# A helical minibinder against an outer membrane beta-barrel protein

The surface covered by this binder was a largely hydrophobic run of beta strands, together with neighboring loops and an N-terminal helix. It belonged to an outer membrane protein beta-barrel domain-containing protein from Bacteroidota. All structures here were computed, and every verdict on binding was a prediction drawn from a modeled interface, with nothing measured.

Target sequence: MKSLILTSLLIAASLSTGFAQVSYSGKVELGYLKFQNTTQESEWIVDYIKGDYNGLDVNLVNSIKFKENFTAGVGIGYLNILNKSGISIFSDFEYTPLKTKVSPLLNTKVGYSNIWNQYGDRTGTALVELGAGLKYKITERWGVYVQSGILLTQKSSLVPIKIGVQF

Starting binder sequence: MFEELVDVIENTIESVKEAADENPMAVAYLLAALEVYLAIAEEFKDDGDEEDVERFEELKEEYEELFAEFLERNS

This is the structural model for those sequences.
Amino acid sequence: MKSLILTSLLIAASLSTGFAQVSYSGKVELGYLKFQNTTQESEWIVDYIKGDYNGLDVNLVNSIKFKENFTAGVGIGYLNILNKSGISIFSDFEYTPLKTKVSPLLNTKVGYSNIWNQYGDRTGTALVELGAGLKYKITERWGVYVQSGILLTQKSSLVPIKIGVQF
Amino acid sequence: MFEELVDVIENTIESVKEAADENPMAVAYLLAALEVYLAIAEEFKDDGDEEDVERFEELKEEYEELFAEFLERNS
Repeated sequence: MKSLILTSLLIAASLSTGFAQVSYSGKVELGYLKFQNTTQESEWIVDYIKGDYNGLDVNLVNSIKFKENFTAGVGIGYLNILNKSGISIFSDFEYTPLKTKVSPLLNTKVGYSNIWNQYGDRTGTALVELGAGLKYKITERWGVYVQSGILLTQKSSLVPIKIGVQF
Repeated sequence: MFEELVDVIENTIESVKEAADENPMAVAYLLAALEVYLAIAEEFKDDGDEEDVERFEELKEEYEELFAEFLERNS
């Protein structure tokens, strides 16, 4: 465990020092996750889950701006859905096409969470999120944003409504 | 530049293989980091020579296999 984390940090640090044009970017976001549909065919699960599958997440993303309009990073998050809690870990990609104070944004997250024990001896699910929204750039580093879109798990889809601070 | 990115990707893939049976969240972190490294390296691919580009394309395929195996084991 310690050696994996240390190795990952050393690799990330090595990448950062190798690129003169990259800069750090971080964000913290809070999301409301509104349940939409299930891909499970179990009738009793579908009926119980629709009202109770709404959730919340809180994410921290550490990213690199490697092109003027693009960031890529790794995030960790807390998920709570249907009174179950879990950790998520994901890659996060963001595109902000305009240099103006207000810019649209597109966001993609791809990762994994241990939130559901879907198969008894299995503990998690893949996560894919596609988002679009608006960013207000307070300064060159600081901004606030809102976004919405779709979050896919292996068993369900949800509509995330998120706000956050980028720095 | 590109060669260094490819080296980091290769080393991270080895770390995933060494950790495959350990904590799934640690492996998920390494896979998320790999996806970021691959995206950044793709941007600088034009700076790489033919040998390093071929290495990069092989590592991309290996990443996809590792991610699929991870999901089959842990989801």

The binder had 75 residues and three helices. Helix 1 lay near the target's N-terminal helix, helix 2 crossed the strands, and helix 3 reached the region around target Tyr112. Each variant carried one or more swaps made in the template, meaning the best design up to that point.

## Helix 2 and its flanks

The first variant changed valine 8 to tryptophan, alanine 26 to tyrosine and tyrosine 29 to phenylalanine. It was predicted to be strongly deleterious and yielded no reliable bound structure. Val8, in helix 1, had touched target Ile11. In helix 2, Ala26 had grazed target Met1 and Leu4, and Tyr29 had rested against target Ser8, Val74 and Ile89. The new rings may have crowded the target's helix, but no single swap could be blamed.

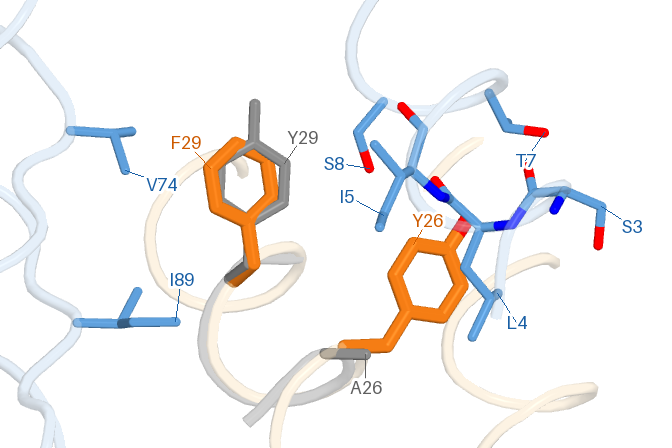
Tyrosine 29 to phenylalanine and alanine 26 to tyrosine, overlaid on the template near target Leu4, Ser8, Val74 and Ile89, with old side chains gray, new ones orange and target residues blue. These views use one predicted model apiece and draw its polar contacts as dashes; the text follows the consensus of the predictions, so the two can differ.

Changing glutamate 22 to aspartate, alanine 39 to glycine and glutamate 43 to threonine was predicted to be beneficial, and this variant became the template. Loop position 22 lost its faint contact with the target's N-terminus, and Gly39 only brushed target Phe93, which the alanine had leaned on. Thr43 stayed against target Phe66 and Lys67, replacing a salt bridge to that lysine with a backbone hydrogen bond.

Among other shifts, binder Tyr29 gained a hydrogen bond to target Ser8, and binder Glu35 exchanged target Phe93 for Val110. Shorter side chains may have let helix 2 settle differently, although their separate effects were unknown.

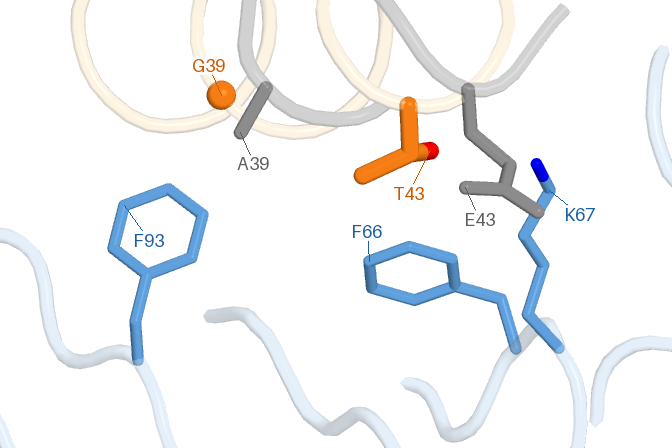
Glutamate 43 to threonine and alanine 39 to glycine, beside target Phe66, Lys67 and Phe93.

Alanine 19 to glycine, alanine 33 to threonine and isoleucine 40 to valine were together predicted to be highly deleterious, leaving the binder's placement uncertain. Ala19 had lacked a stable target partner, Ala33 had skimmed target Val74, and Ile40 had met target Phe66 and Ala72. Valine offers less hydrophobic reach, and all three replacements favor helices less, so either packing or folding could have suffered.

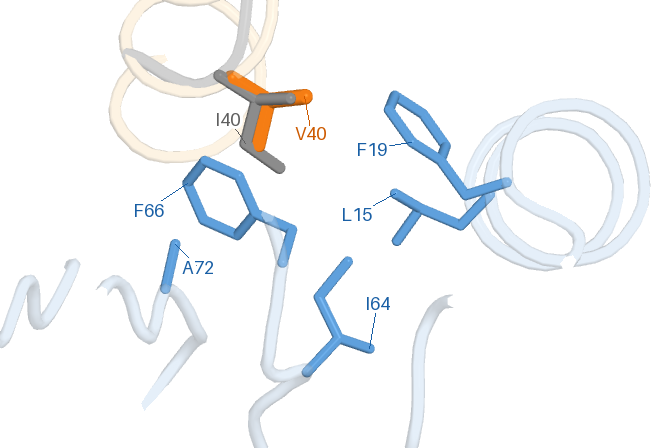
Isoleucine 40 to valine, overlaid on the template near target Ile64, Phe66 and Ala72.

## The strand face around target Ser91

On its own, glutamate 35 to leucine was predicted to be severely deleterious. No dependable complex emerged. Glu35, midway along helix 2, had hydrogen-bonded to target Ser91 and touched target Val110. Leucine has no polar group to offer a serine hydroxyl, which suggested a need for polarity at this spot on an otherwise greasy face.

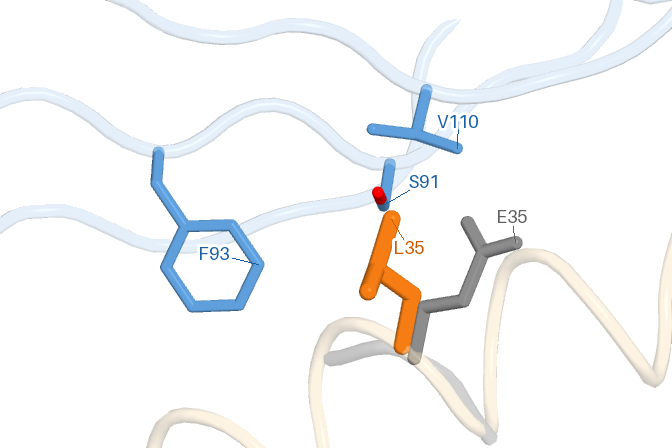
Glutamate 35 to leucine, overlaid on the template near target Ser91, Phe93 and Val110.

The swap of glutamate 35 to glutamine was predicted to be roughly neutral, and the template kept its glutamate. Gln35 still touched target Ser91 but lost the hydrogen bond and the contact with target Val110. Neither the charge nor that bond therefore seemed essential. Read alongside leucine, the result pointed to a preference for a polar side chain of about this length.

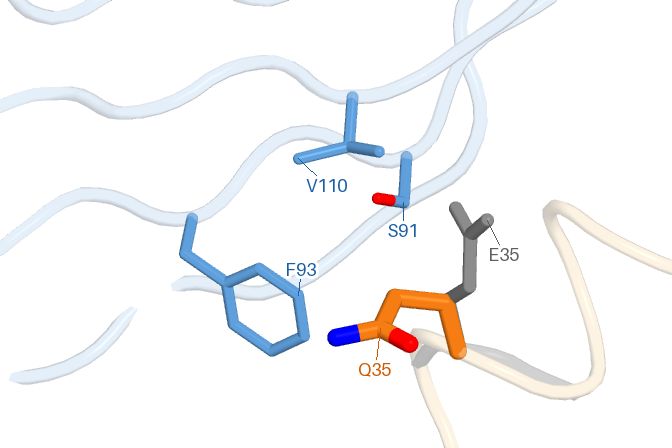
Glutamate 35 to glutamine, with target Ser91, Phe93 and Val110.

For alanine 32 to asparagine, the predicted effect was strongly deleterious, with no trustworthy binding geometry. The alanine's methyl group had projected from helix 2 onto target Val74 and Phe90. A larger, polar amide probably fitted poorly there, since burying an amide is costly without hydrogen-bond partners.

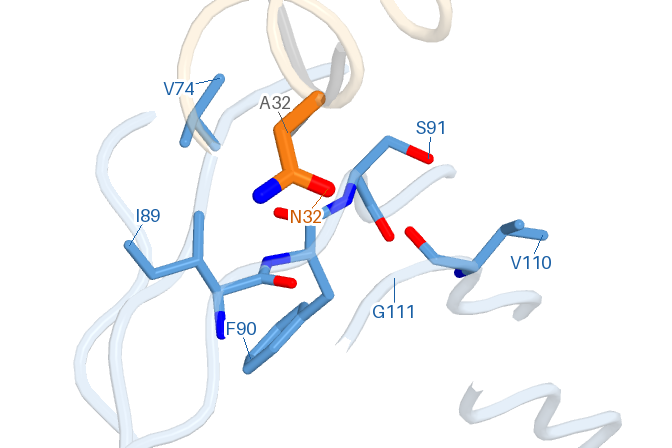
Alanine 32 to asparagine, overlaid on the template near target Val74, Phe90 and Ser91.

## The ends of helix 2 and the target's helix

A variant combining alanine 19 to glycine, methionine 25 to phenylalanine and glycine 39 to proline was predicted to be highly deleterious. It could not be placed reliably. Met25, early in helix 2, had nestled among target Ile87, Ser88, Ile89, Tyr112 and Asn114. A rigid ring may not have fitted where flexible methionine did, but proline could equally have distorted the helix near target Phe93.

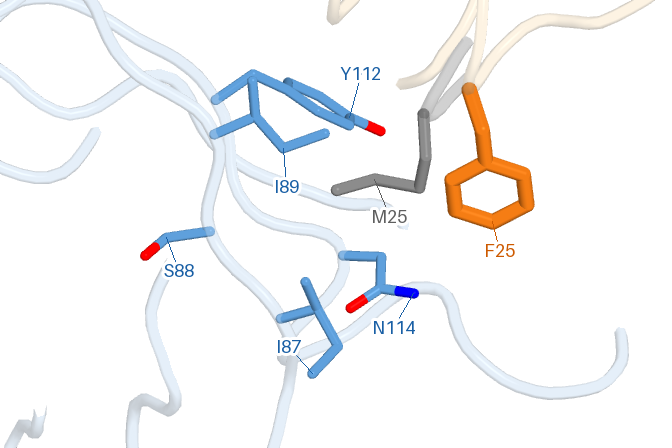
Methionine 25 to phenylalanine, overlaid on the template near target Ile87, Ile89 and Tyr112.

Asparagine 23 to serine, tyrosine 29 to leucine and serine 75 to asparagine came next, with a severely deleterious prediction and no credible complex. Asn23, in a loop, had made no lasting target contact. Tyr29 had linked target Ser8 on the helix with Val74 and Ile89 on the strands, while the binder's terminal Ser75 had hydrogen-bonded to target Gln154. Losing tyrosine's reach was one possible cause.

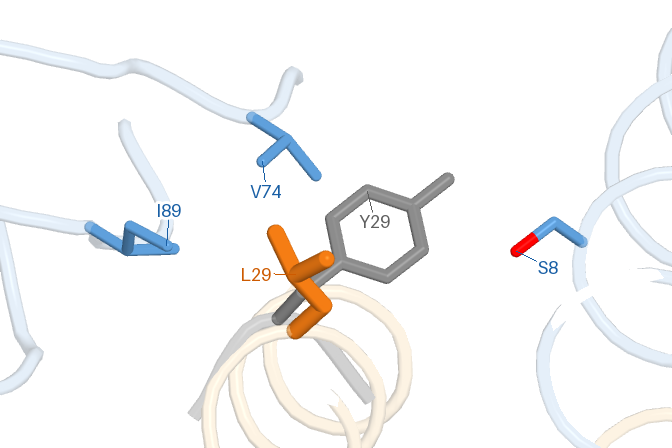
Tyrosine 29 to leucine, overlaid on the template near target Ser8, Val74 and Ile89.

Swapping aspartate 22 to proline, tyrosine 37 to isoleucine and threonine 43 to tyrosine was predicted to be strongly deleterious. The bound arrangement was unresolved. Tyr37 had lain against Ile11 and Leu15 of the target's helix, which a shorter isoleucine might not have reached. Added bulk at position 43, beside target Phe66 and Lys67, or a stiffened binder loop could also have contributed.

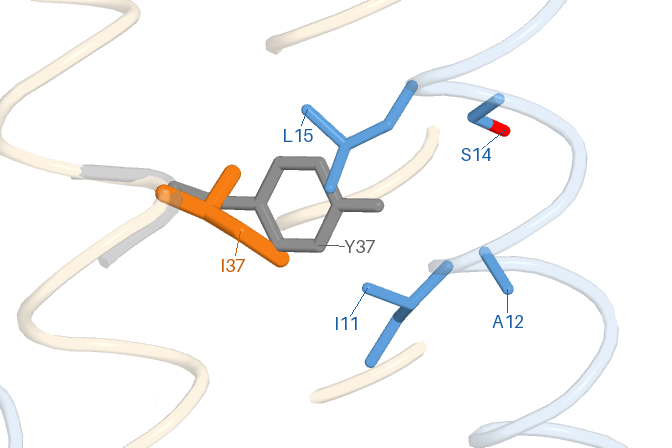
Tyrosine 37 to isoleucine, overlaid on the template near target Ile11, Ser14 and Leu15.

The single swap of phenylalanine 44 to tryptophan was predicted to be highly deleterious and gave no convincing bound model. Phe44, at the far end of helix 2, had contacted the target's loop residues Phe19 and Lys67. Tryptophan preserved the aromatic character, so its wider double ring was the likely problem.

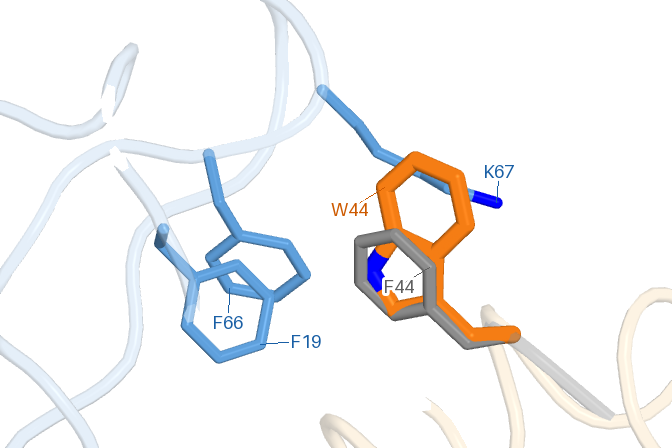
Phenylalanine 44 to tryptophan, overlaid on the template near target Phe19, Phe66 and Lys67.

## Where helix 2 crossed the strands

Taken together, alanine 28 to valine, tyrosine 29 to asparagine and alanine 32 to isoleucine were predicted to be severely deleterious, without a reliable placement. Ala28 had faced target Tyr112, and Ala32 target Val74 and Phe90. Branched replacements may have pushed the helix off the sheet, while asparagine removed the ring that had covered target Val74 and Ile89.

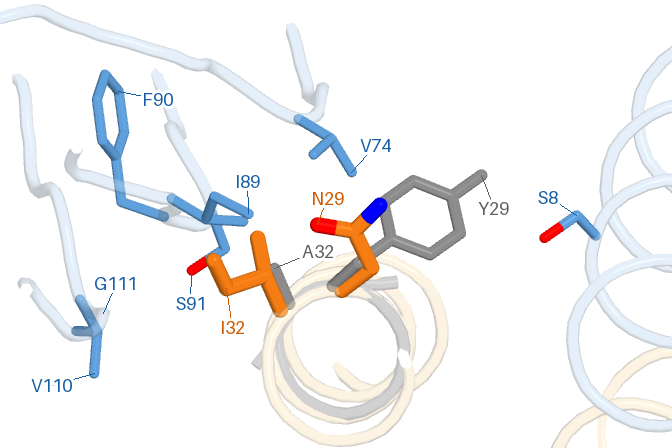
Tyrosine 29 to asparagine and alanine 32 to isoleucine, overlaid on the template near target Ser8, Val74, Ile89 and Phe90.

Another variant changed alanine 28 to proline, alanine 32 to glutamate and phenylalanine 70 to methionine. The prediction was strongly deleterious, and no dependable complex was found. Binder Ala28 and Phe70, the latter in helix 3, had both touched target Tyr112. A proline within a helix, a charge against hydrophobic strands and a lost aromatic contact were all plausible causes.

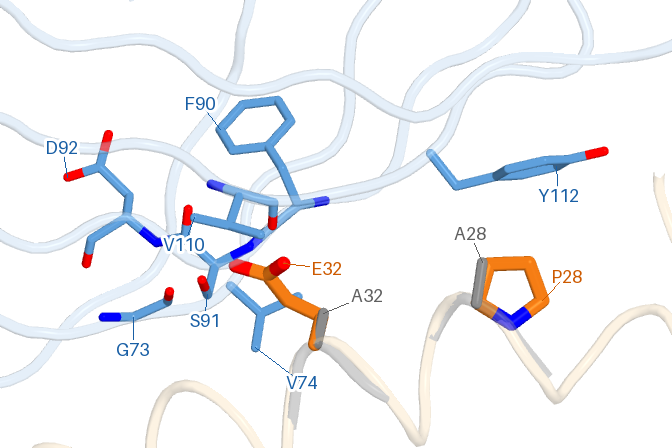
Alanine 32 to glutamate and alanine 28 to proline, overlaid on the template near target Val74, Phe90 and Tyr112.

With valine 36 to alanine, isoleucine 40 to threonine and phenylalanine 67 to tyrosine, the predicted effect was highly deleterious and the binding geometry uncertain. Val36 had covered target Ala72, Gly73 and Ser91, and Ile40 target Phe66 and Ala72. Phe67, in helix 3, had only grazed target Val110 and Gly111. Thinning the hydrophobic face of helix 2 may have accounted for the loss.

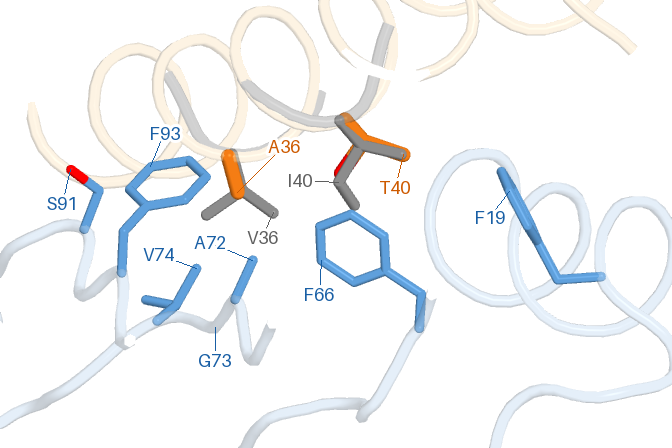
Isoleucine 40 to threonine and valine 36 to alanine, overlaid on the template near target Phe66, Ala72 and Gly73.

By itself, valine 36 to isoleucine was predicted to be strongly deleterious. Ile36 kept the contacts with target Ala72, Gly73 and Ser91 and added target Phe93, so the contacts did not explain the result. Perhaps helix and sheet lay too close to accommodate an extra carbon.

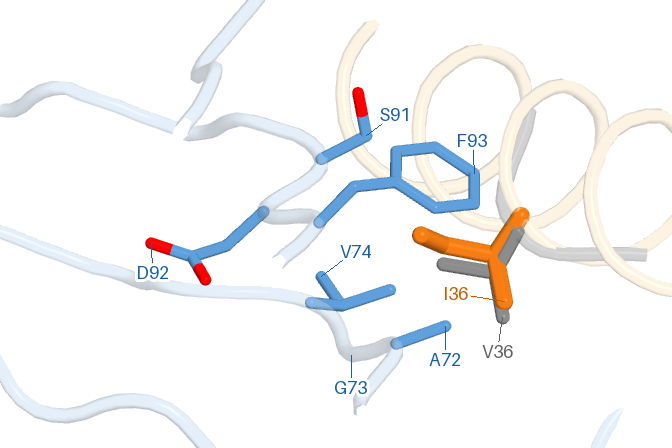
Valine 36 to isoleucine, with target Ala72, Gly73, Ser91 and Phe93.

Alanine 32 to valine was predicted to be deleterious, though less so than asparagine had been. Val32 retained target Val74 and Phe90 and reached target Ile89 and Ser91, while binder Phe44 lost touch with target Phe19. Every variant with a larger residue at position 32 had fared worse, consistent with a tight space where added contact did not mean better fit.

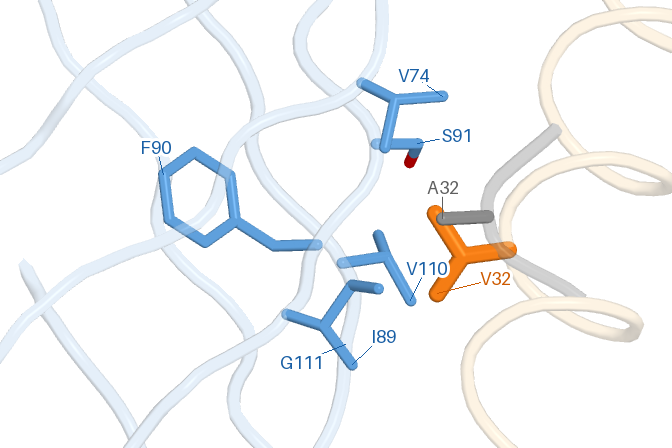
Alanine 32 to valine, with target Val74, Ile89, Phe90 and Ser91.

## The edge beside target Lys67

Changing phenylalanine 44 to tyrosine was predicted to be beneficial, and the swap entered the template. Tyr44 stayed against target Lys67 but no longer met target Phe19. Binder Val8 also lost its contact with target Ile11, and binder Tyr29 its hydrogen bond to target Ser8. These losses did not explain the gain. Possibly a hydroxyl suited the lysine's polar surroundings, while the single ring avoided tryptophan's width.

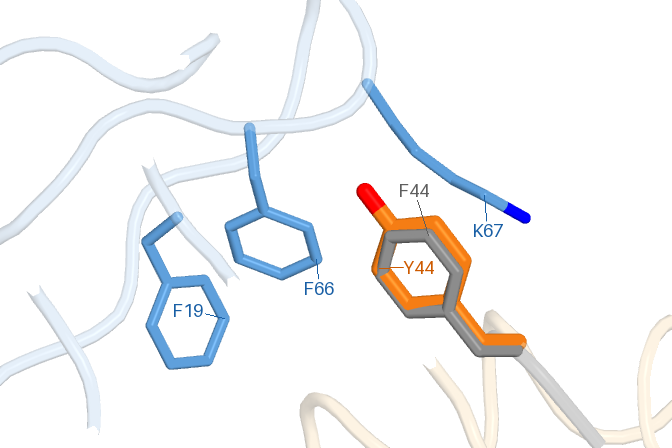
Phenylalanine 44 to tyrosine, with target Phe19, Phe66 and Lys67.

## The whole interface

This last variant was the best design overall, with a confidently modeled interface and better predicted binding than the start. It carried glutamate 22 to aspartate, alanine 39 to glycine, glutamate 43 to threonine and phenylalanine 44 to tyrosine.

Final binder sequence: MFEELVDVIENTIESVKEAADDNPMAVAYLLAALEVYLGIAETYKDDGDEEDVERFEELKEEYEELFAEFLERNS

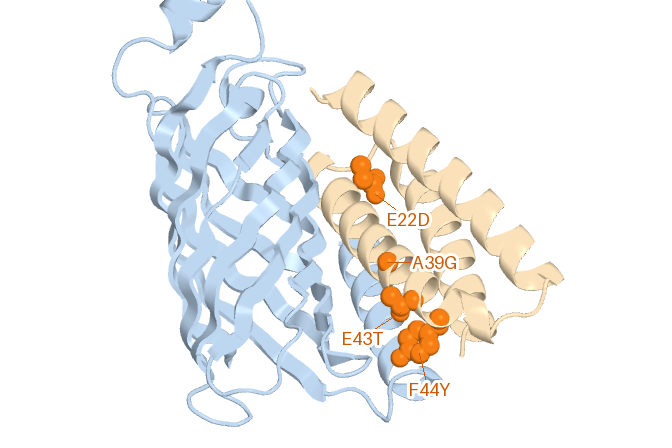
The final complex, with the target pale blue, the binder pale orange and side chains that differ from the start as orange spheres.

The predictions favored a binder that held helix 2 close to the strands. Single swaps supported a small alanine at 32, valine over isoleucine at 36, polar glutamate or glutamine at 35 facing target Ser91, and tyrosine at 44 beside target Lys67. The binder's shorter Asp22, Gly39 and Thr43 were supported only as a set.

Binder Met25, Ala28 and Ile40 supplied further hydrophobic contact, Tyr29 and Tyr37 reached the target's helix, and Phe70, Leu71 and Asn74 gathered around target Tyr112. None was changed alone, so their individual requirements remained less certain. The predictions argued against added bulk at 32 or 36, leucine at 35 and tryptophan at 44, and, more tentatively, against proline within helix 2.